Client: The target is a TNF family profile domain-containing protein from Phytophthora.

Target sequence: MKRLQKDAAGRDAVILQLKEEVKAAHLARESSLVIPLQATAKTIPSGDLICWKNSAFVFGVNAVTTGIDGVARVDSPGTYQVAVVVNHQVGAHKICLQMMKGLDCIQSAYCAFAQNHPSSTSLMCTTHFAKNDQLTVKCPASLVGTSYLTLIRLGK

Starting binder: QRYDPFAIVEFMINLVEQQEGPSLDNFRKVVRQVRFFDRQLAKQGDPESRRGRRLLRRLARYFVRRYRRRH

Folding the sequences together gives this model.
Amino acid sequence: MKRLQKDAAGRDAVILQLKEEVKAAHLARESSLVIPLQATAKTIPSGDLICWKNSAFVFGVNAVTTGIDGVARVDSPGTYQVAVVVNHQVGAHKICLQMMKGLDCIQSAYCAFAQNHPSSTSLMCTTHFAKNDQLTVKCPASLVGTSYLTLIRLGK
Amino acid sequence: QRYDPFAIVEFMINLVEQQEGPSLDNFRKVVRQVRFFDRQLAKQGDPESRRGRRLLRRLARYFVRRYRRRH
């Protein structure tokens, strides 16, 4: 029992230690040129688009902004790694998450169902964005919990 | 492509934290992504890449262990 509690605390500590090491590495650099951009959403109030709230966007070569319209707009062209995480309850039938670059669907996945709650469904891709390209995420059903959008610029 | 090791590590930490209840398929996707970045950083070979690889491997071990306890 005590060893299991120590393991659980140790796992929380593992994440915290990893975050601390990354923070220390950023501080040791003369500039933090590439860091992940992250936005969150709790529910989809209307329509199919996930409406991101900007929570931790940073400047530099990773300049991406989100507006109240749910569109992530890329200012710095380059190759990006993109991830979307939707945390949802079981019971959704064949909900298809779509990652859109402009009008093109560049990644899609069906949401997992028949799972214990909460369930997580992720989209991940590497794609090139030109300056002013737009990224949206379509989810045709109401979500529960928090959804996440994360981007990093990998290079030119 | 050239990858910033600590941006990658931060990206993967966030991705793992955001997984509240991954399905087996989703769990496999995330682990594959960690392994992909680990391989890319191995090719780069510089000291920051080697440090990033150590952090990614620690993250992967954490995520695998967490998944097994919940399933």

Consultant: Every binding outcome here comes from assessing a predicted structure, so both structures and outcomes are computed rather than measured.

Client: The first step gives the binder tyrosine in place of Asp4, methionine in place of Glu17, alanine in place of Leu55 and valine in place of Leu59. Is predicted binding stronger or weaker?

Consultant: Much weaker, with no reliable placement. Asp4 and Glu17 originally form salt bridges with target Arg29 and Lys19, and both leucines meet target Leu18. Losing either charge or bulk could matter.

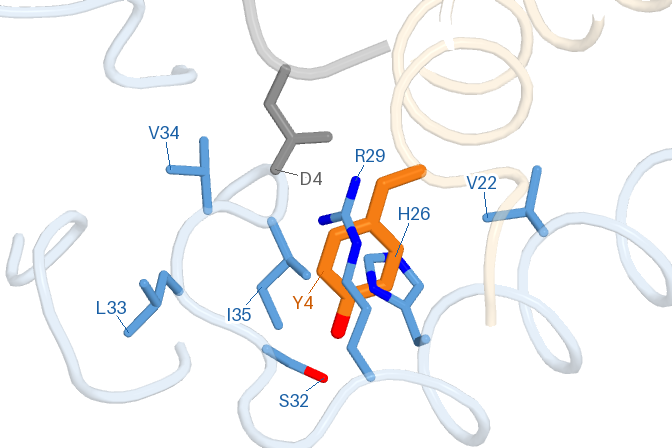
Tyrosine (orange) in place of Asp4 (gray), overlaid on the starting pose, with target Arg29 and Val34 (blue). Here and below, any dashes link polar atoms that lie close in one sampled model; a bond that most other predictions lack is treated as absent in the text.

Client: In the model, do serine in place of Ala7 and isoleucine in place of Glu10 tighten or loosen the complex?

Consultant: They loosen it greatly. In the binder's first helix, position 7 shifts from target Val34 to Ile152, and isoleucine cannot reproduce Glu10's hydrogen bond to target His26. Either may contribute.

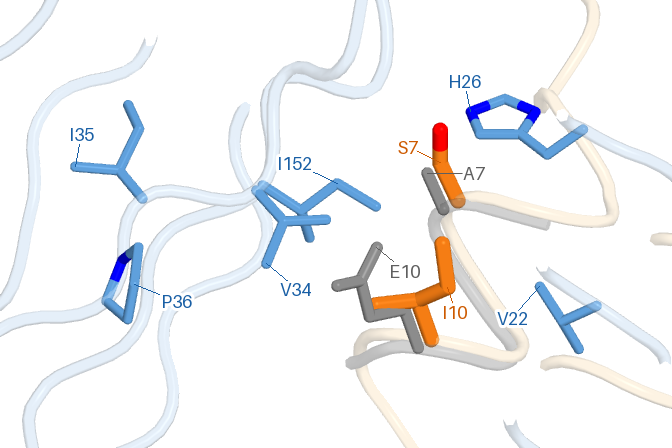
Isoleucine in place of Glu10 and serine in place of Ala7, with target His26, Val34 and Ile152.

Client: With tryptophan in place of Asp4, valine in place of Gln18, asparagine in place of Glu20 and phenylalanine in place of Val30, is predicted affinity lost?

Consultant: Yes, heavily, and the docking is uncertain. Binder Gln18 and Glu20 normally hydrogen-bond to target Asn87, an attachment these mutations may disturb.

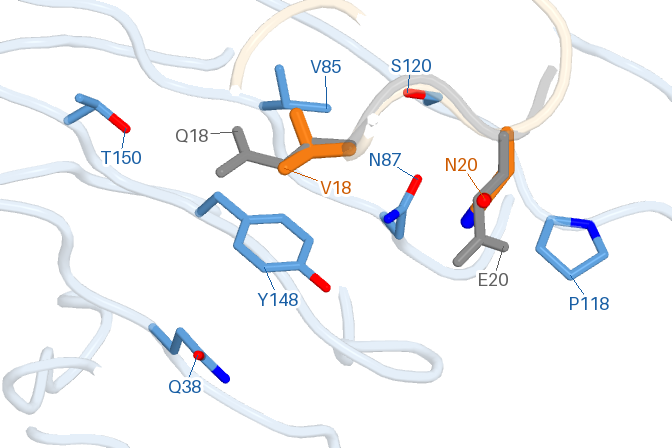
Valine in place of Gln18 and asparagine in place of Glu20, with target Val85 and Asn87.

Client: Does the binder hold on more tightly with asparagine in place of Gly21 and aspartate in place of Glu48?

Consultant: Seemingly yes, by prediction, and this becomes the parent sequence. Loop residue Asn21 keeps the backbone bonds to target Ser120 and adds a hydrogen bond to target Pro118's backbone. Asp48 preserves the salt bridge to target Arg29. The added bond may help, though neither mutation is isolated.

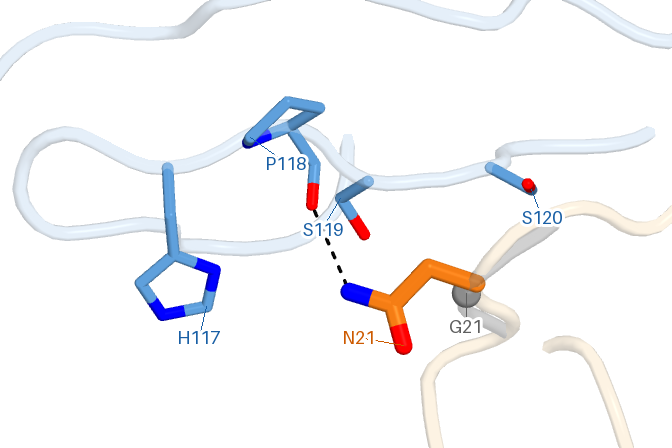
Asparagine in place of Gly21, with target Pro118 and Ser120.

Client: Might tyrosine in place of Arg2, leucine in place of Phe6, valine in place of Ile8 and lysine in place of Leu55 mean poorer binding?

Consultant: Yes, far poorer binding is expected. Lys55 gains a salt bridge to target Glu21, but first-helix contacts shift: Leu6 reaches target Val22 while binder Val9 loses it. That rearrangement may outweigh the gain.

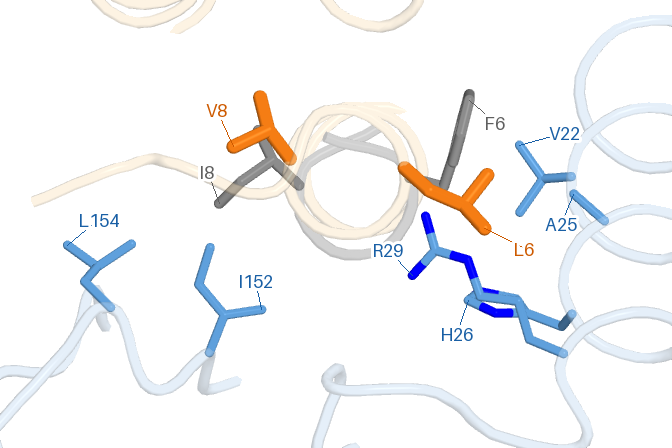
Leucine in place of Phe6 and valine in place of Ile8, with target Val22, Ala25 and Ile152.

Client: True or false: glutamine in place of Glu17 and tyrosine in place of Phe37 would cost some binding.

Consultant: False; predicted binding is about equal, and the parent sequence stays. Gln17 trades a salt bridge for a hydrogen bond to target Lys19, while Tyr37 keeps its packing against target Gln81 and adds a hydrogen bond.

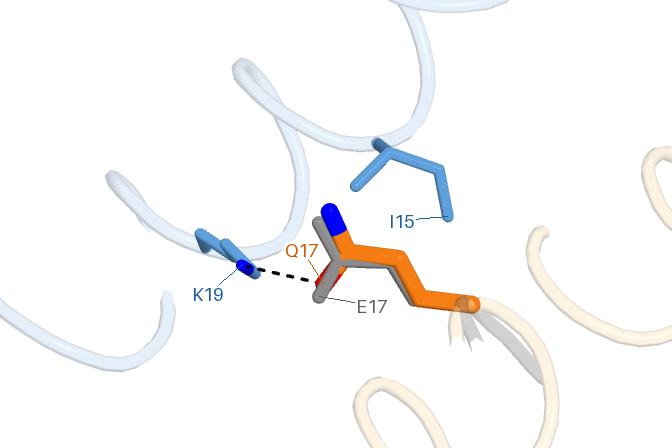
Glutamine in place of Glu17, with target Ile15 and Lys19.

Client: Take asparagine in place of Ala7, glutamine in place of both Glu17 and Tyr62, and tryptophan in place of Arg69. Stronger or weaker?

Consultant: Far weaker in prediction, without a dependable pose. Gln17 is tolerated in the previous step, so suspicion falls on the other three, whose original residues touch target Val34, Val14 and Asp7, respectively.

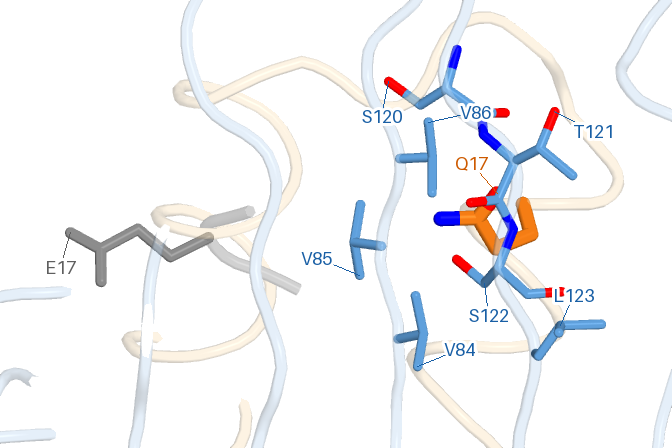
Glutamine in place of Glu17, overlaid on the parent pose, with target Val85 and Ser122.

Client: Do glutamate in place of Asp4, histidine in place of Gln19, serine in place of Pro22 and asparagine in place of Phe37 tighten or loosen the modelled complex?

Consultant: They loosen it. Glu4 keeps its salt bridge, but His19 no longer rests against target Val85, and Asn37 exchanges packing for a hydrogen bond at target Gln81. Reduced packing is a plausible cause.

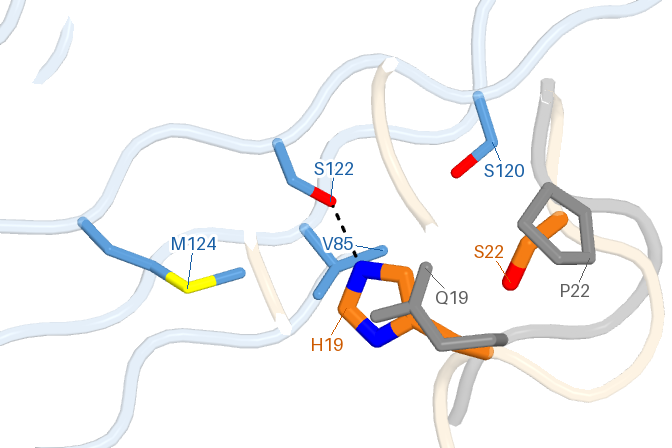
Histidine in place of Gln19 and serine in place of Pro22, with target Val85, Ser120 and Ser122.

Client: Does predicted affinity fall with aspartate in place of Gln19 and valine in place of Lys29?

Consultant: Yes, steeply, and no trustworthy complex emerges. Both original residues hydrogen-bond to target Ser122, and aspartate's charge may sit badly beside nonpolar target Val85.

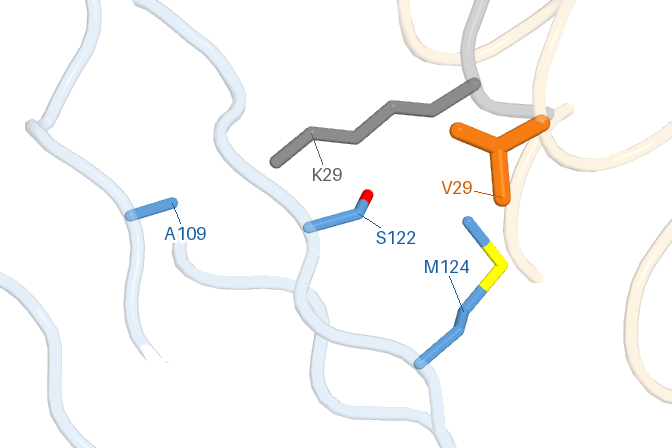
Valine in place of Lys29, overlaid on the parent pose, with target Ser122 and Met124.

Client: Is the grip tighter with tyrosine in place of both Gln18 and Arg70, threonine in place of Asn21 and leucine in place of Val30?

Consultant: Seemingly not; the predicted grip loosens sharply, leaving the placement unresolved. A bulky ring at 18 or branching at 21 might disrupt the backbone bonds with target Asn87 and Ser120.

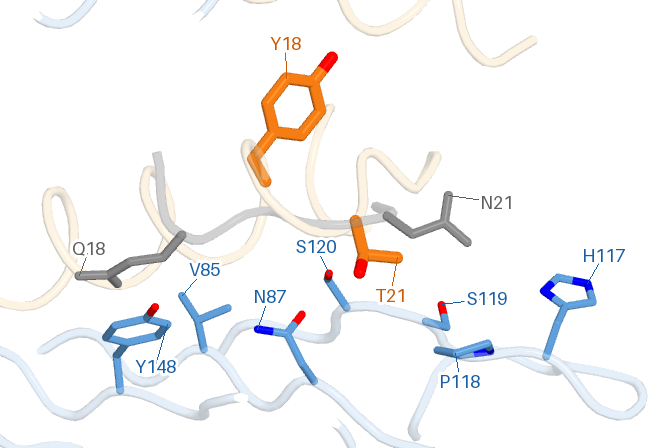
Tyrosine in place of Gln18 and threonine in place of Asn21, overlaid on the parent pose, with target Asn87 and Ser120.

Client: Might histidine in place of Arg2 and glutamate in place of Ile8 impair binding?

Consultant: Yes, much poorer binding is expected, with no convincing pose. The original residues only graze the target around Leu154, so contacts explain little. Glutamate may be costly beside that hydrophobic patch.

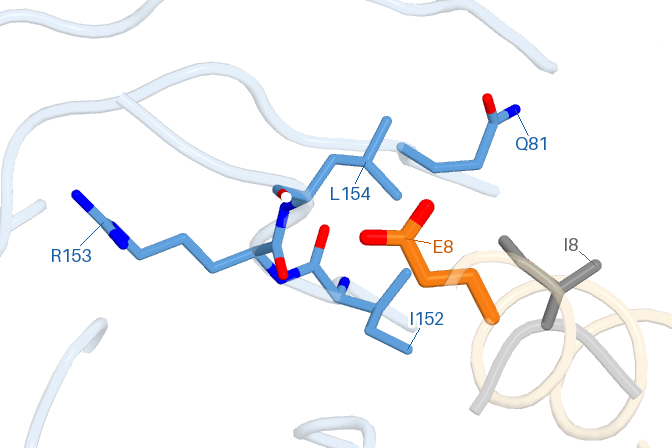
Glutamate in place of Ile8, overlaid on the parent pose, with target Ile152 and Leu154.

Client: True or false: lysine in place of Arg2 and serine in place of Gln33 would cost binding.

Consultant: True, predicted binding drops. Both positions keep similar contacts, including 33 with target Met124. Binder Arg69 approaches the like-charged target Arg11, but the cause is unclear.

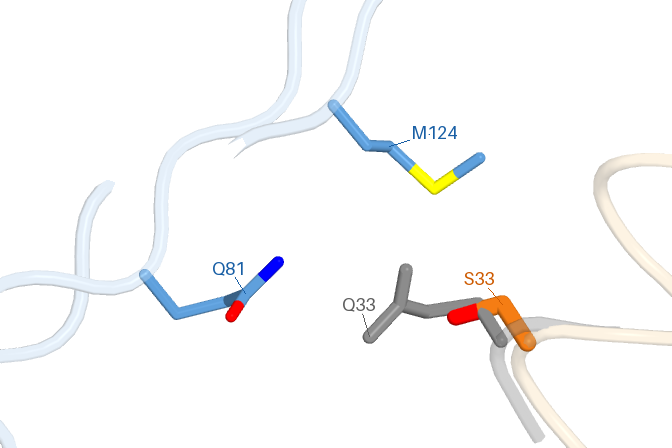
Serine in place of Gln33, with target Gln81 and Met124.

Client: Stronger or weaker with methionine in place of Val9 and isoleucine in place of Val30?

Consultant: Predicted binding is far weaker, and the arrangement is uncertain. Val9 ordinarily meets target Val22, while Val30 only brushes the target. Larger side chains might crowd the interface or the binder's own core.

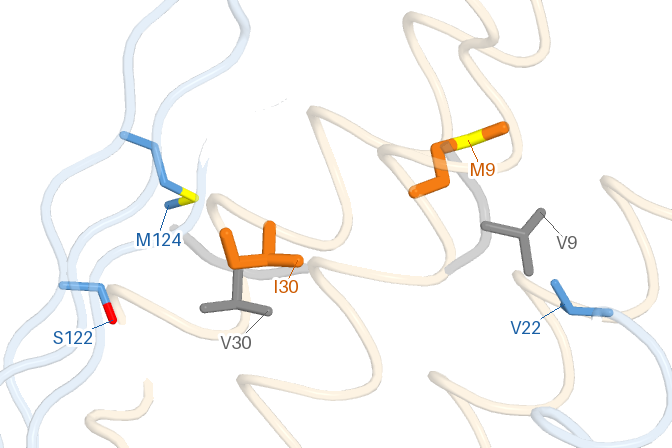
Isoleucine in place of Val30 and methionine in place of Val9, overlaid on the parent pose, with target Val22 and Met124.

Client: Do threonine in place of Ser23 and asparagine in place of Leu59 tighten or loosen the computed complex?

Consultant: They loosen it. Thr23 gains packing with target Ala112, but Asn59 sets a polar group against target Leu18, probably a poor match. Binder Asp48 also loses its salt bridge.

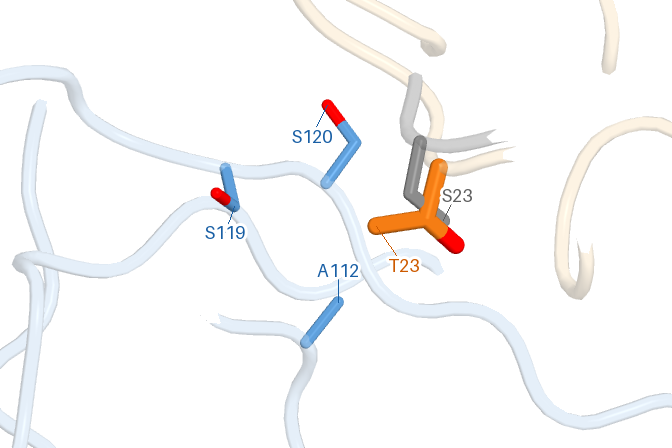
Threonine in place of Ser23, with target Ala112, Ser119 and Ser120.

Client: Is affinity lost with leucine in place of Phe11, phenylalanine in place of Pro22, aspartate in place of Phe37 and isoleucine in place of Tyr62?

Consultant: Yes, a large loss is predicted. Leu11 meets the same target residues with less bulk, Asp37 hydrogen-bonds to target Gln81 without packing, and Ile62 loses target Arg11. Removing three interface rings may thin the fit.

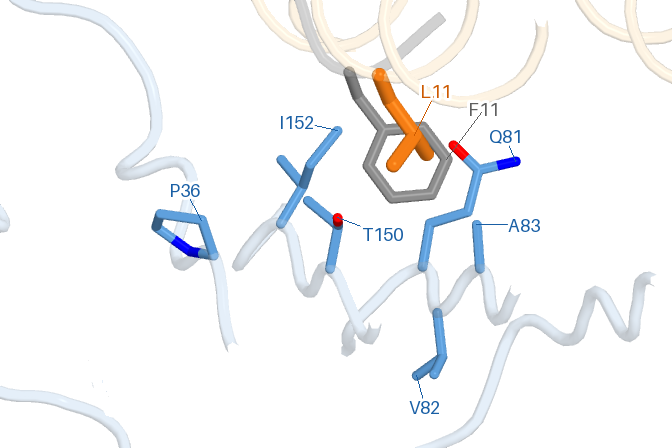
Leucine in place of Phe11, with target Gln81, Ala83, Thr150 and Ile152.

Client: Does the binder hold more tightly with glutamine in place of Glu20 and glycine in place of Arg58?

Consultant: Seemingly not; its modelled grip stays similar, and the parent sequence is kept. Gln20 preserves contacts with target Asn87 and Ser120. Gly58 gives up a salt bridge to target Glu21, apparently dispensable here.

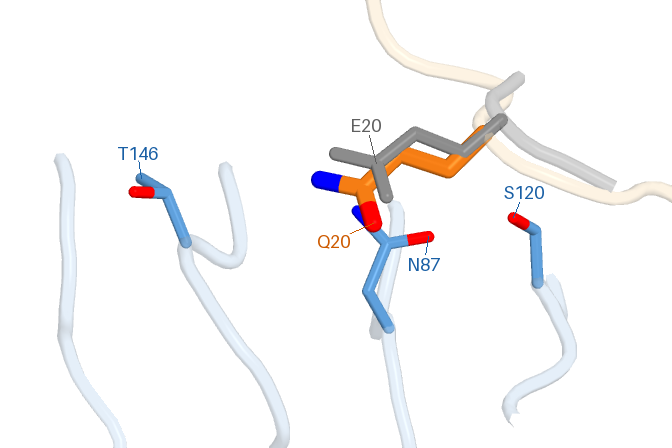
Glutamine in place of Glu20, with target Asn87 and Ser120.

Client: Might binding suffer with alanine in place of Gln19 and leucine in place of Asp48?

Consultant: Yes, far poorer binding is expected. Ala19 loses the hydrogen bond to target Ser122, and Leu48 cannot pair with target Arg29's charge. Binder Asn26 and Lys29 also lose bonds to the target backbone, suggesting a wider disturbance.

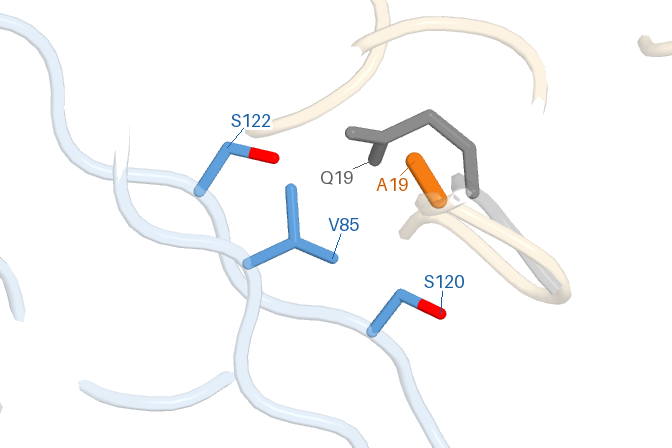
Alanine in place of Gln19, with target Val85, Ser120 and Ser122.

Client: True or false: isoleucine in place of Phe6, phenylalanine in place of Leu15, histidine in place of Tyr62 and alanine in place of Arg70 would cost binding.

Consultant: False; predicted binding improves, and all four mutations join the parent sequence. Where Leu15 meets only target Met124, Phe15 also covers target Ala83, Val85 and Ser122, as suits a broad ring on a sheet. Ile6 adds contact with target His26, His62 hydrogen-bonds to target Asp12, and Ala70 removes a positive charge near target Arg11. Any of these could contribute.

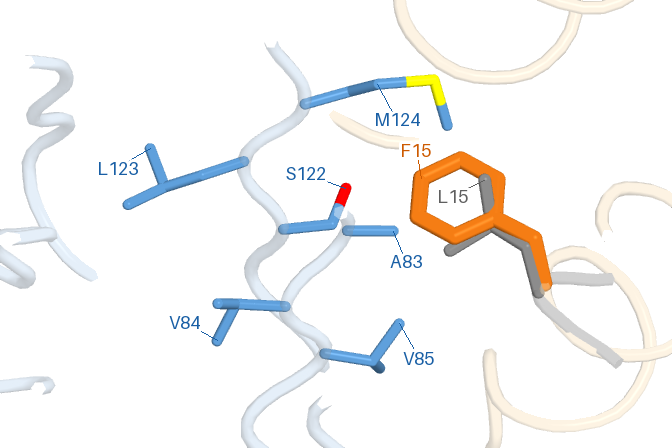
Phenylalanine in place of Leu15, with target Ala83, Val85, Ser122 and Met124.

Client: Take tyrosine in place of Asn14, leucine in place of Glu17, alanine in place of Pro22 and phenylalanine in place of Arg51. Stronger or weaker?

Consultant: Much weaker, as modelled. Tyr14 gains packing against target Val34 and Pro36, but Leu17 forfeits the salt bridge to target Lys19, and binder Asp4 loses its bridge to target Arg29. The new packing apparently cannot compensate.

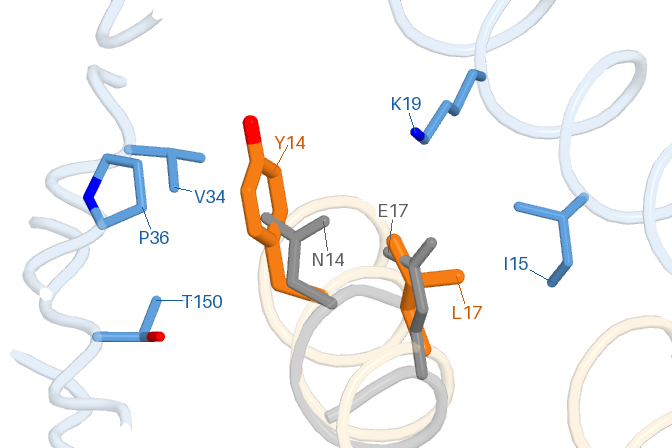
Tyrosine in place of Asn14 and leucine in place of Glu17, with target Lys19, Val34 and Pro36.

Client: Which design comes out best overall?

Consultant: The one carrying Ile6, Phe15, Asn21, Asp48, His62 and Ala70, predicted to bind far better than the start: QRYDPIAIVEFMINFVEQQENPSLDNFRKVVRQVRFFDRQLAKQGDPDSRRGRRLLRRLARHFVRRYRRAH

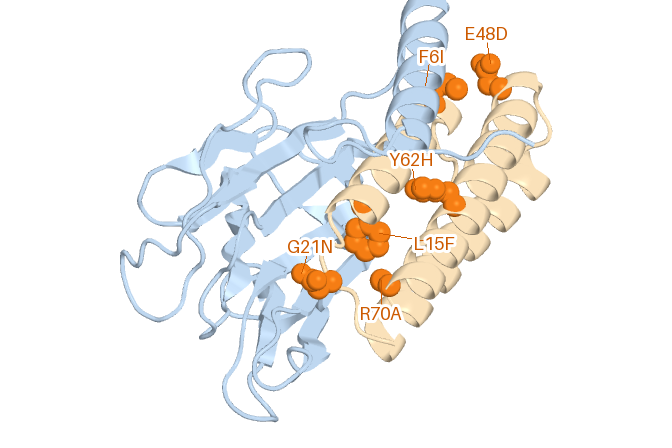
The final complex, target pale blue and binder pale orange, with side chains that differ from the start as orange spheres.

Client: What does this target want from a binder?

Consultant: The predictions favor aromatic rings at binder positions 11 and 15, covering the target sheet around Ala83 and Met124, with another at 37. Nonpolar binder residues at 6, 9, 13 and 59 suit the target helix from Ile15 to His26.

They also favor polar binder residues at 18 to 21 and 26, forming a hydrogen-bond network with target Asn87, Ser120 and Ser122. Acidic side chains at binder positions 4 and 48 complement target Arg29, while 10, 17 and 62 supply polar partners for target His26, Lys19 and Asp12.

They disfavor replacing those polar partners with hydrophobic residues, shrinking the rings at 11 and 37, altering binder Gln19, or making positions 8 and 59 polar. Since every step combines mutations, these preferences remain inferences.